The target was a long-chain-fatty-acid--CoA ligase from Teleostei.

Target sequence: MEGENVATNEVTDILITVDCIEEANVYGVKVPGHEGRIGMAAVKLKDGHEFDGSDTYECVKTSLPIYARPRFIRIQNSLALTGTFKKIKAKLAEDGFNPATIHDPLYILDENKGYIPMTQEMYDSISSGRVRL

Starting binder sequence: QEEEEEEEEEQYYLFLKRKKFILKRFGKKMLDFVADYRKKRRRLGKKERKLLEEKFRARIKRMIQRAFRVFRYIPRRYEEELRRFRQ

Here is the predicted structure of the unmutated complex.
């Protein structure tokens, strides 16, 4: 309810404080073997910046409780954040987190290394149940 | 009893740390917006400067609004964490 909306807005408000992030859109994705949805953020990078996974992790680790930290990040420098907010979030959630079908750069939260690039092997491990999130 | 008190003190310090960290990041981000605006402004003519200024003011206004929202989230989250801990 309002708690869920506050949680996504709260995460967004925190993410935009990261130096490299211009805009962020937080949503939930389905993950095989998990009930409910796992947090994910589509981010637009500031012009001339590359994604800084370490700074982003420091920000979410310090500012958000464990359950509120996005587990996946998708880099979208296109204008996917234009248009109706509800329609954009629904499409992003439907896209999920599979690197085979998503051509934007994807990152996954590692407890020790921060946000590291998502590989097909990592996706396969999560989807098969060999790795739990 | 003593362990419970120590845990509550830890939660309070985490709340203060989170608050200070977020304030510093918002401040830094806003200063970066100002520096970026000044840099871009020097390279533009009068007509383009007006458009840039309007965009800059809108960005600052949005950032201030976000900061106010975060300041409301922080006490609410702290209360929620305390309730979870005490259960």
């Amino acid at each position: 309810m309002e708690g869920e909306n506050v949680a996504t807005n709260e995460v967004t408000d925190i993410l935009i404080t990261v130096d490299c992030i211009e805009e962020a859109n937080v949503y939930g994705v389905k993950v095989p073997g998990h009930e409910g949805r796992i947090g994910m953020a589509a981010v637009k990078l500031k012009d001339g910046h590359e994604f800084d996974g370490s700074d982003t992790y420091e920000c979410v680790k310090t500012s958000l409780p464990i359950y509120a930290r996005p587990r996946f990040i998708r880099i979208q420098n296109s204008l996917a954040l234009t248009g109706t907010f509800k329609k954009i979030k629904a499409k992003l959630a439907e896209d999920g987190f599979n690197p085979a079908t998503i051509h934007d750069p994807l990152y996954i939260l590692d407890e020790n290394k921060g946000y590291i690039p998502m590989t097909q092997e990592m996706y396969d491990s999560i989807s098969s149940g060999r790795v739990r999130l | 009893q003593e362990e419970e008190e120590e845990e509550e003190e830890e939660q309070y310090y985490l709340f203060l740390k989170r608050k200070k960290f977020i304030l510093k990041r918002f401040g830094k981000k806003m200063l970066d917006f100002v520096a970026d605006y000044r840099k871009k402004r020097r390279r533009l003519g009068k007509k383009e400067r007006k458009l840039l200024e309007e965009k800059f003011r809108a960005r600052i206004k949005r950032m201030i609004q976000r900061a106010f929202r975060v300041f409301r989230y922080i006490p609410r989250r702290y209360e929620e964490e305390l309730r979870r801990f005490r259960q």

All structures and outcomes were computed, by comparing modelled interfaces, rather than measured.

## Variant 1

Grafting isoleucine 22 to leucine, aspartate 32 to glutamine and arginine 69 to lysine onto the starting binder, the first parent, greatly loosened its predicted grip. Ile22 had rested against the target's Ile14 and Ser63, and Arg69 had formed a salt bridge with its Asp13. The variant could not be placed reliably, so removing the like-charge pairing of Asp32 with target Asp19 evidently did not compensate for the other mutations.

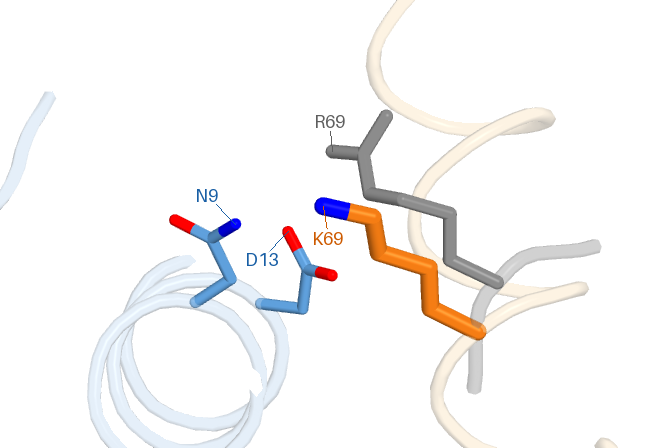
Arginine 69 to lysine near target Asn9 and Asp13, overlaid on the parent's pose, with the old side chain gray, the new orange and target residues blue. The close-ups each come from a single predicted structure, whose polar contacts are dashed; only those that persist from model to model count as bonds in the text.

## Variant 2

Introducing arginine 18 to asparagine, phenylalanine 21 to glutamine and isoleucine 22 to threonine was predicted to lower binding sharply, leaving no dependable pose. Arg18 had only grazed the target's Thr62, but Phe21 had covered its Glu58, Cys59 and Thr62. Polar replacements for Phe21 and Ile22 plausibly removed much of the first helix's hydrophobic contact.

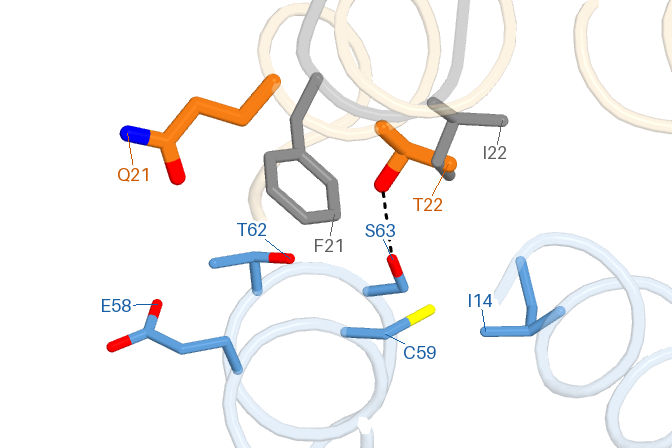
Phenylalanine 21 to glutamine and isoleucine 22 to threonine, with target Ile14, Glu58, Cys59, Thr62 and Ser63.

## Variant 3

For arginine 18 to lysine, arginine 59 to glutamate and glutamate 81 to serine, modelled binding was far lower, and the arrangement uncertain. Arg18 and Glu81 had been peripheral, whereas Arg59 had paired with the target's Glu22. Turning that attraction into repulsion was the likeliest cause.

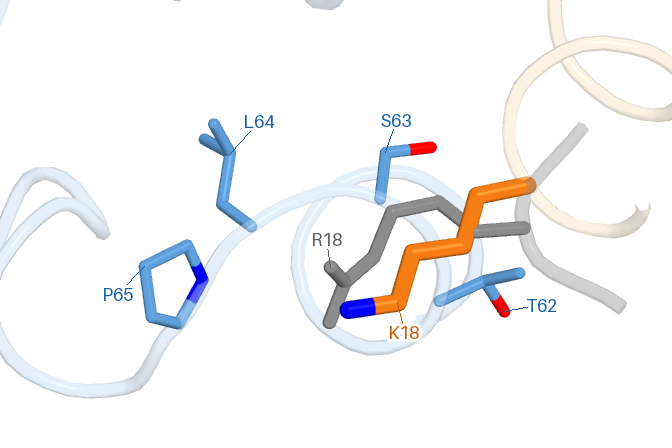
Arginine 18 to lysine, with target Thr62, Ser63, Leu64 and Pro65.

## Variant 4

The variant carrying phenylalanine 26 to isoleucine, valine 70 to alanine and glutamate 81 to lysine was expected to bind far more weakly than the parent. Phe26 had lain against the target's Thr17, and Val70 against its Asp13 and Ile14. No credible complex emerged, perhaps because smaller side chains left gaps on both helices.

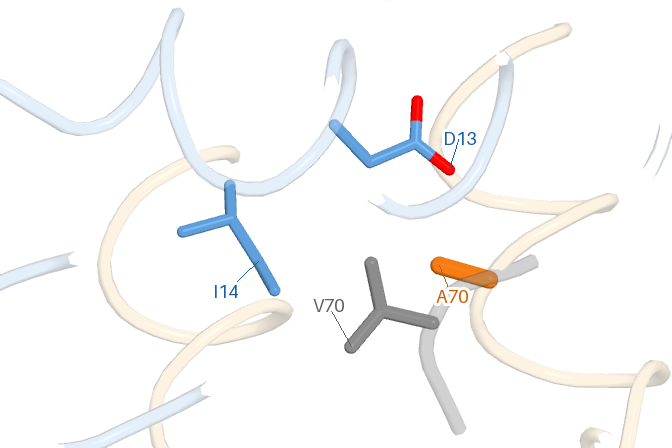
Valine 70 to alanine, with target Asp13 and Ile14.

## Variant 5

Grafting alanine 35 to serine and phenylalanine 85 to isoleucine onto the parent improved its predicted grip. Neither position touched the target consistently before or after, so the contacts did not explain the gain. This variant became the parent.

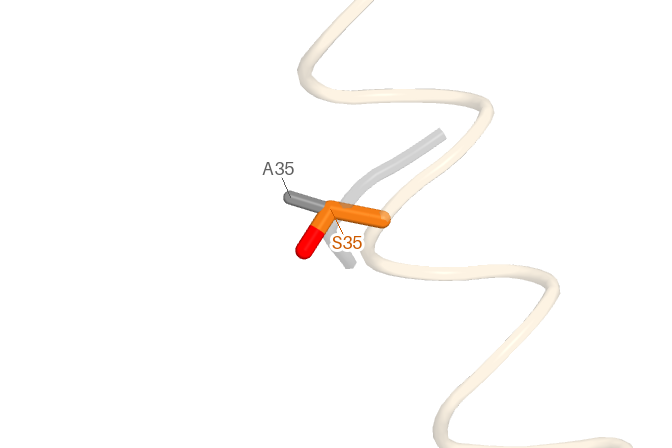
Alanine 35 to serine, with no target residue close enough to draw.

## Variant 6

Introducing lysine 29 to tyrosine, valine 70 to leucine and tyrosine 73 to aspartate lowered predicted binding. Lys29 had donated hydrogen bonds to the target backbone at Ile16, Val18 and Ile21, an arrangement well suited to an ammonium group; tyrosine merely leaned on Ile16 and Thr17. Leu70 kept target Ile14 but exchanged Asp13 for Glu10, while Asp73 abandoned the tyrosine's contacts with both acids. The pose shifted, and new salt bridges elsewhere apparently did not repay these losses.

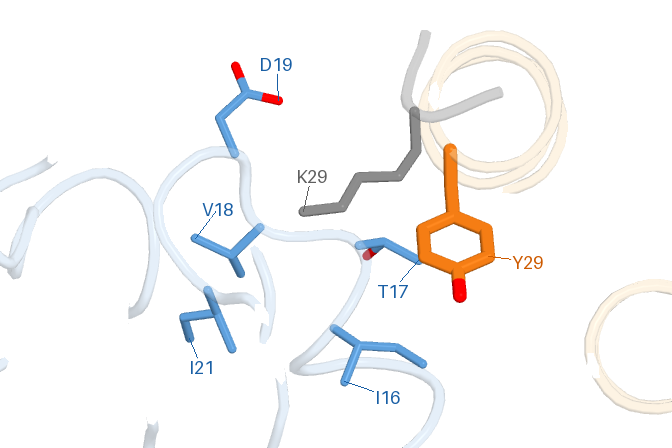
Lysine 29 to tyrosine, with target Ile16, Thr17, Val18, Asp19 and Ile21.

## Variant 7

For arginine 25 to phenylalanine, valine 70 to threonine and arginine 77 to lysine, computed binding was much lower, with no trustworthy pose. Arg25 had packed against the target's Thr17 and Cys59, hydrogen-bonded to the Thr17 backbone and paired with Asp55. Phenylalanine could supply only the packing. Thr70 also brought a hydroxyl to a site beside target Ile14, and Lys77 shortened a side chain that had reached target Glu10, Ser63 and Pro65.

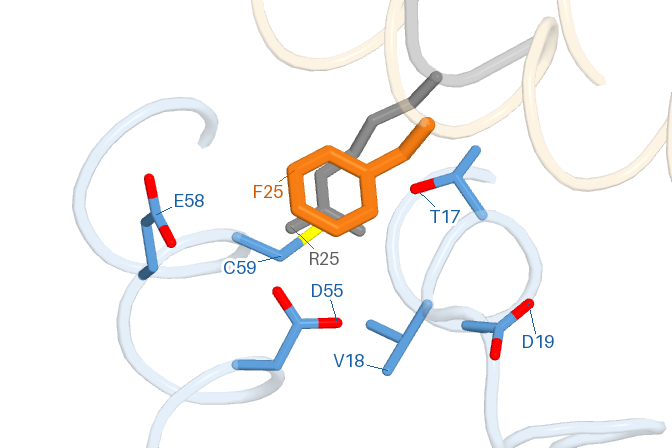
Arginine 25 to phenylalanine, overlaid on the parent's pose, with target Thr17, Asp55 and Cys59.

## Variant 8

With arginine 18 to asparagine, arginine 59 to leucine and arginine 69 to methionine, the variant was predicted to bind much more weakly than the parent. These arginines had supplied a hydrogen bond to the target's Thr62 backbone and salt bridges to its Glu22 and Asp13. Removing three positive charges opposite an acidic surface probably explained why no clear binding mode remained.

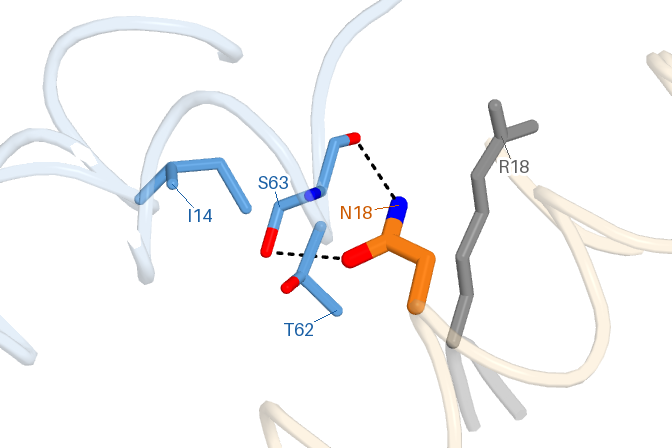
Arginine 18 to asparagine, with target Ile14, Thr62 and Ser63.

## Variant 9

Grafting leucine 23 to lysine, arginine 77 to glutamate and arginine 84 to lysine onto the parent greatly loosened its modelled grip and left its placement unresolved. Of the three, only Arg77 had steadily engaged the target, and glutamate there could repel target Glu10. Lys23 might also have disturbed the binder's own packing.

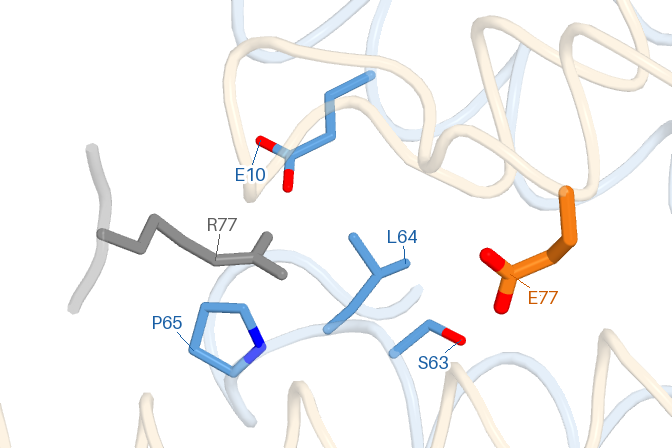
Arginine 77 to glutamate, overlaid on the parent's pose, with target Glu10, Ser63 and Pro65.

## Variant 10

Introducing arginine 18 to glutamate, phenylalanine 21 to glutamate and lysine 28 to tyrosine reduced predicted binding steeply. No reliable pose was found. The mutations removed the groups that had bonded to the target's Thr62 backbone and Asp19, and replaced the ring beside its Glu58 with a presumably repulsive carboxylate.

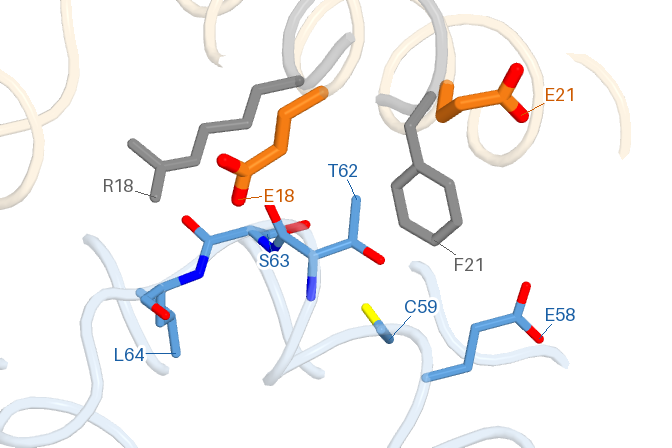
Phenylalanine 21 and arginine 18 to glutamate, overlaid on the parent's pose, with target Glu58, Cys59 and Thr62.

## Variant 11

For phenylalanine 21 to leucine, tyrosine 73 to phenylalanine and arginine 77 to glutamate, expected binding was far lower, again without a settled pose. Leucine offered less surface than Phe21, Phe73 lacked the hydroxyl that had bonded to target Asp13, and Glu77 reversed the charge facing target Glu10. Their contributions could not be separated.

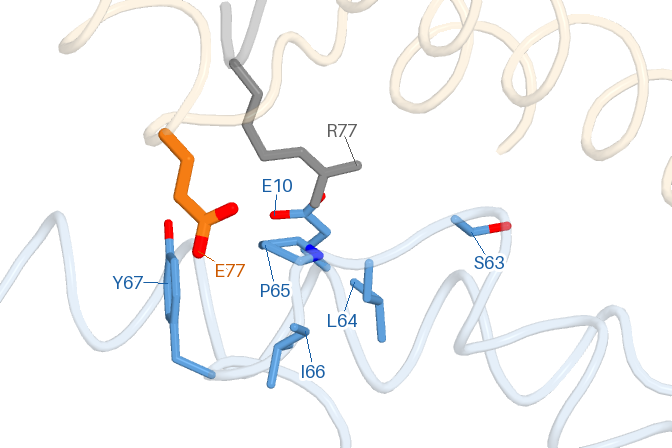
Arginine 77 to glutamate, overlaid on the parent's pose, with target Glu10, Ser63, Pro65 and Tyr67.

## Variant 12

The variant combining arginine 25 to histidine, lysine 28 to histidine and arginine 77 to lysine was predicted to bind far more weakly than the parent, and its position was uncertain. Histidine, shorter and mostly neutral, was probably a poor substitute in the salt bridges from Arg25 and Lys28 to the target's Asp55 and Asp19.

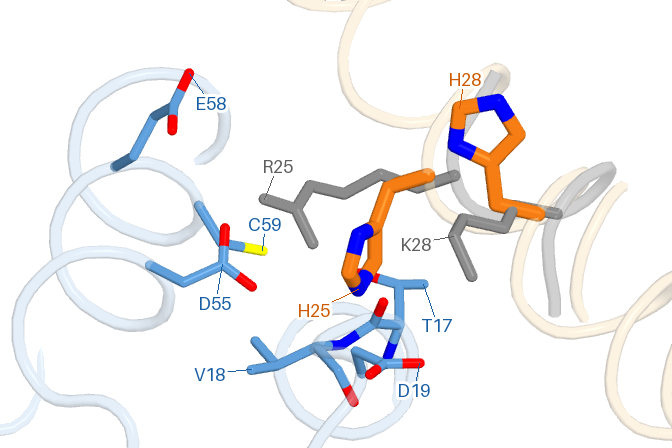
Arginine 25 and lysine 28 to histidine, overlaid on the parent's pose, with target Thr17, Asp19 and Asp55.

## Variant 13

Grafting phenylalanine 56 to tyrosine and arginine 77 to glutamate onto the parent loosened its predicted grip. Position 56 stayed out of steady contact. Glu77 traded the arginine's contacts with target Glu10, Ser63 and Pro65 for a hydrogen bond to Tyr67, and binder Tyr73 lost its bond to target Asp13. Since a pose survived, the accompanying mutations probably contributed to the larger losses in variants 9 and 11.

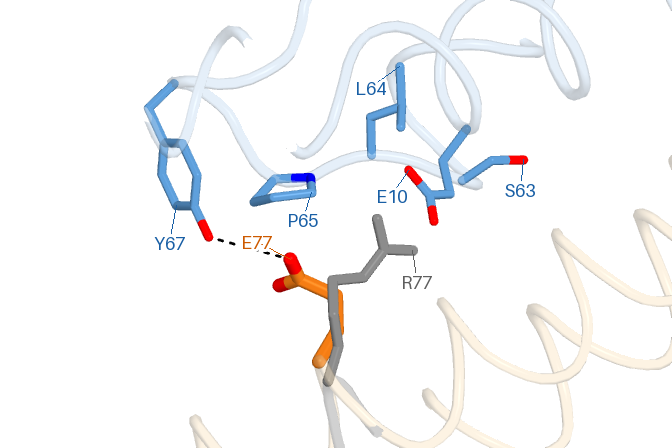
Arginine 77 to glutamate, with target Glu10, Ser63, Pro65 and Tyr67.

## Variant 14

Introducing arginine 38 to lysine, arginine 62 to aspartate and isoleucine 74 to phenylalanine raised predicted binding. Positions 38 and 62 made no steady target contact in either form. Phe74, however, reached the target's Ile14, which Ile74 had not, and binder Ile22 gained contact with target Thr17. Extra hydrophobic packing was a plausible explanation, although Phe74 was never tested alone. All three mutations were carried forward.

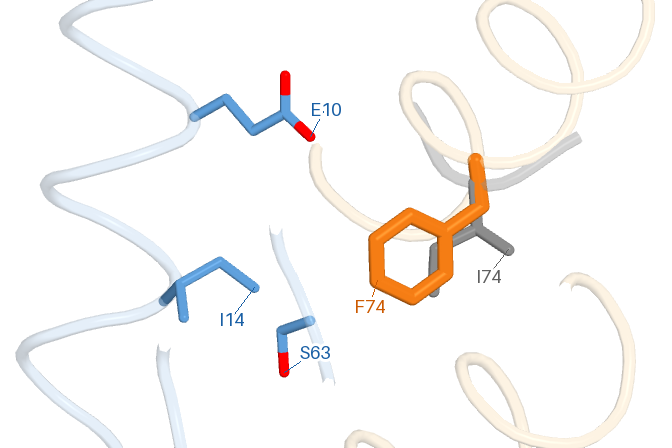
Isoleucine 74 to phenylalanine, with target Glu10, Ile14 and Ser63.

## Variant 15

For tyrosine 13 to glutamine, lysine 19 to threonine and valine 34 to threonine, modelled binding was higher. None of these binder positions held a target contact before or after. Elsewhere, Tyr73 lost its contacts with target Asp13, Arg77 lost its salt bridge to target Glu10, and Asp62 approached the like-charged target Glu23. The contacts thus offered no explanation for the gain. This variant became the parent.

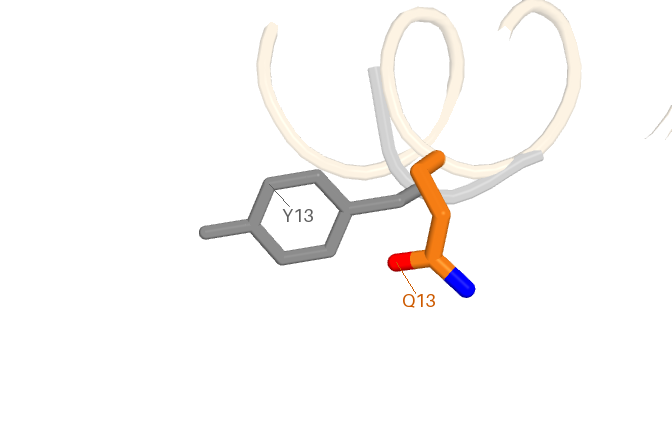
Tyrosine 13 to glutamine, with no target residue close enough to draw.

## Variant 16

With lysine 17 to arginine, aspartate 36 to asparagine and arginine 66 to lysine, the variant was expected to bind more weakly than the parent. Position 17 lost a marginal contact with target Thr62, and neutral Asn36 gave up the salt bridge to target Lys46. Lys66 still packed against the target's Asp13 and Ile16 but no longer paired with Asp13 and Glu23, suggesting that arginine's broad guanidinium group was better able to span both acids.

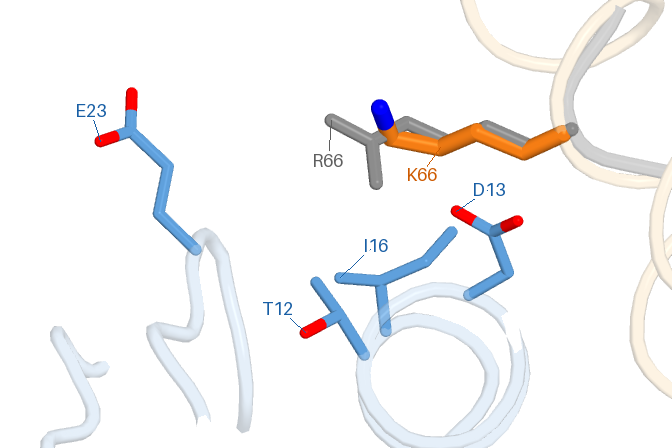
Arginine 66 to lysine, with target Asp13, Ile16 and Glu23.

## What the predictions favored

The best design was variant 15, which retained the mutations of variants 5 and 14. It was predicted to bind far better than the starting binder, through a confidently modelled interface.

Final binder sequence: QEEEEEEEEEQYQLFLKRTKFILKRFGKKMLDFTSDYKKKRRRLGKKERKLLEEKFRARIKDMIQRAFRVFRYFPRRYEEELRRIRQ

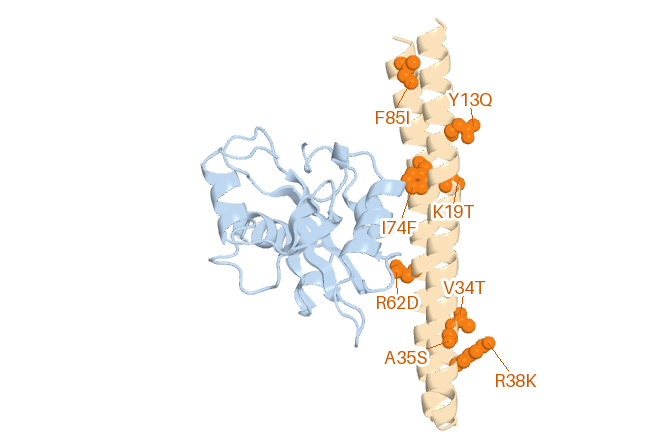
The final complex, with the target pale blue, the binder pale orange and side chains that differ from the start as orange spheres.

The predictions favored a hydrophobic center spanning both binder helices: Phe21 against the target's Cys59 and Thr62, Phe26 against Thr17, Met63 against Ile16, and Ile22, Val70 and Phe74 around Ile14. Around it, they favored long, positively charged side chains. Binder Arg25 paired with target Asp55, Arg59 with Glu22 and Glu23, Arg66 and Arg69 with Asp13, and Arg76 with Glu10, while Lys29 and Arg18 bonded to exposed target backbone. Binder Asp36 supplied the opposite charge where the target presented Lys46.

Because mutations were always combined, individual requirements remained inferences. The predictions nevertheless argued against smaller or polar residues in the center, against neutralizing or reversing charges that faced the target's acids, and against assuming that lysine or histidine could replace an interface arginine.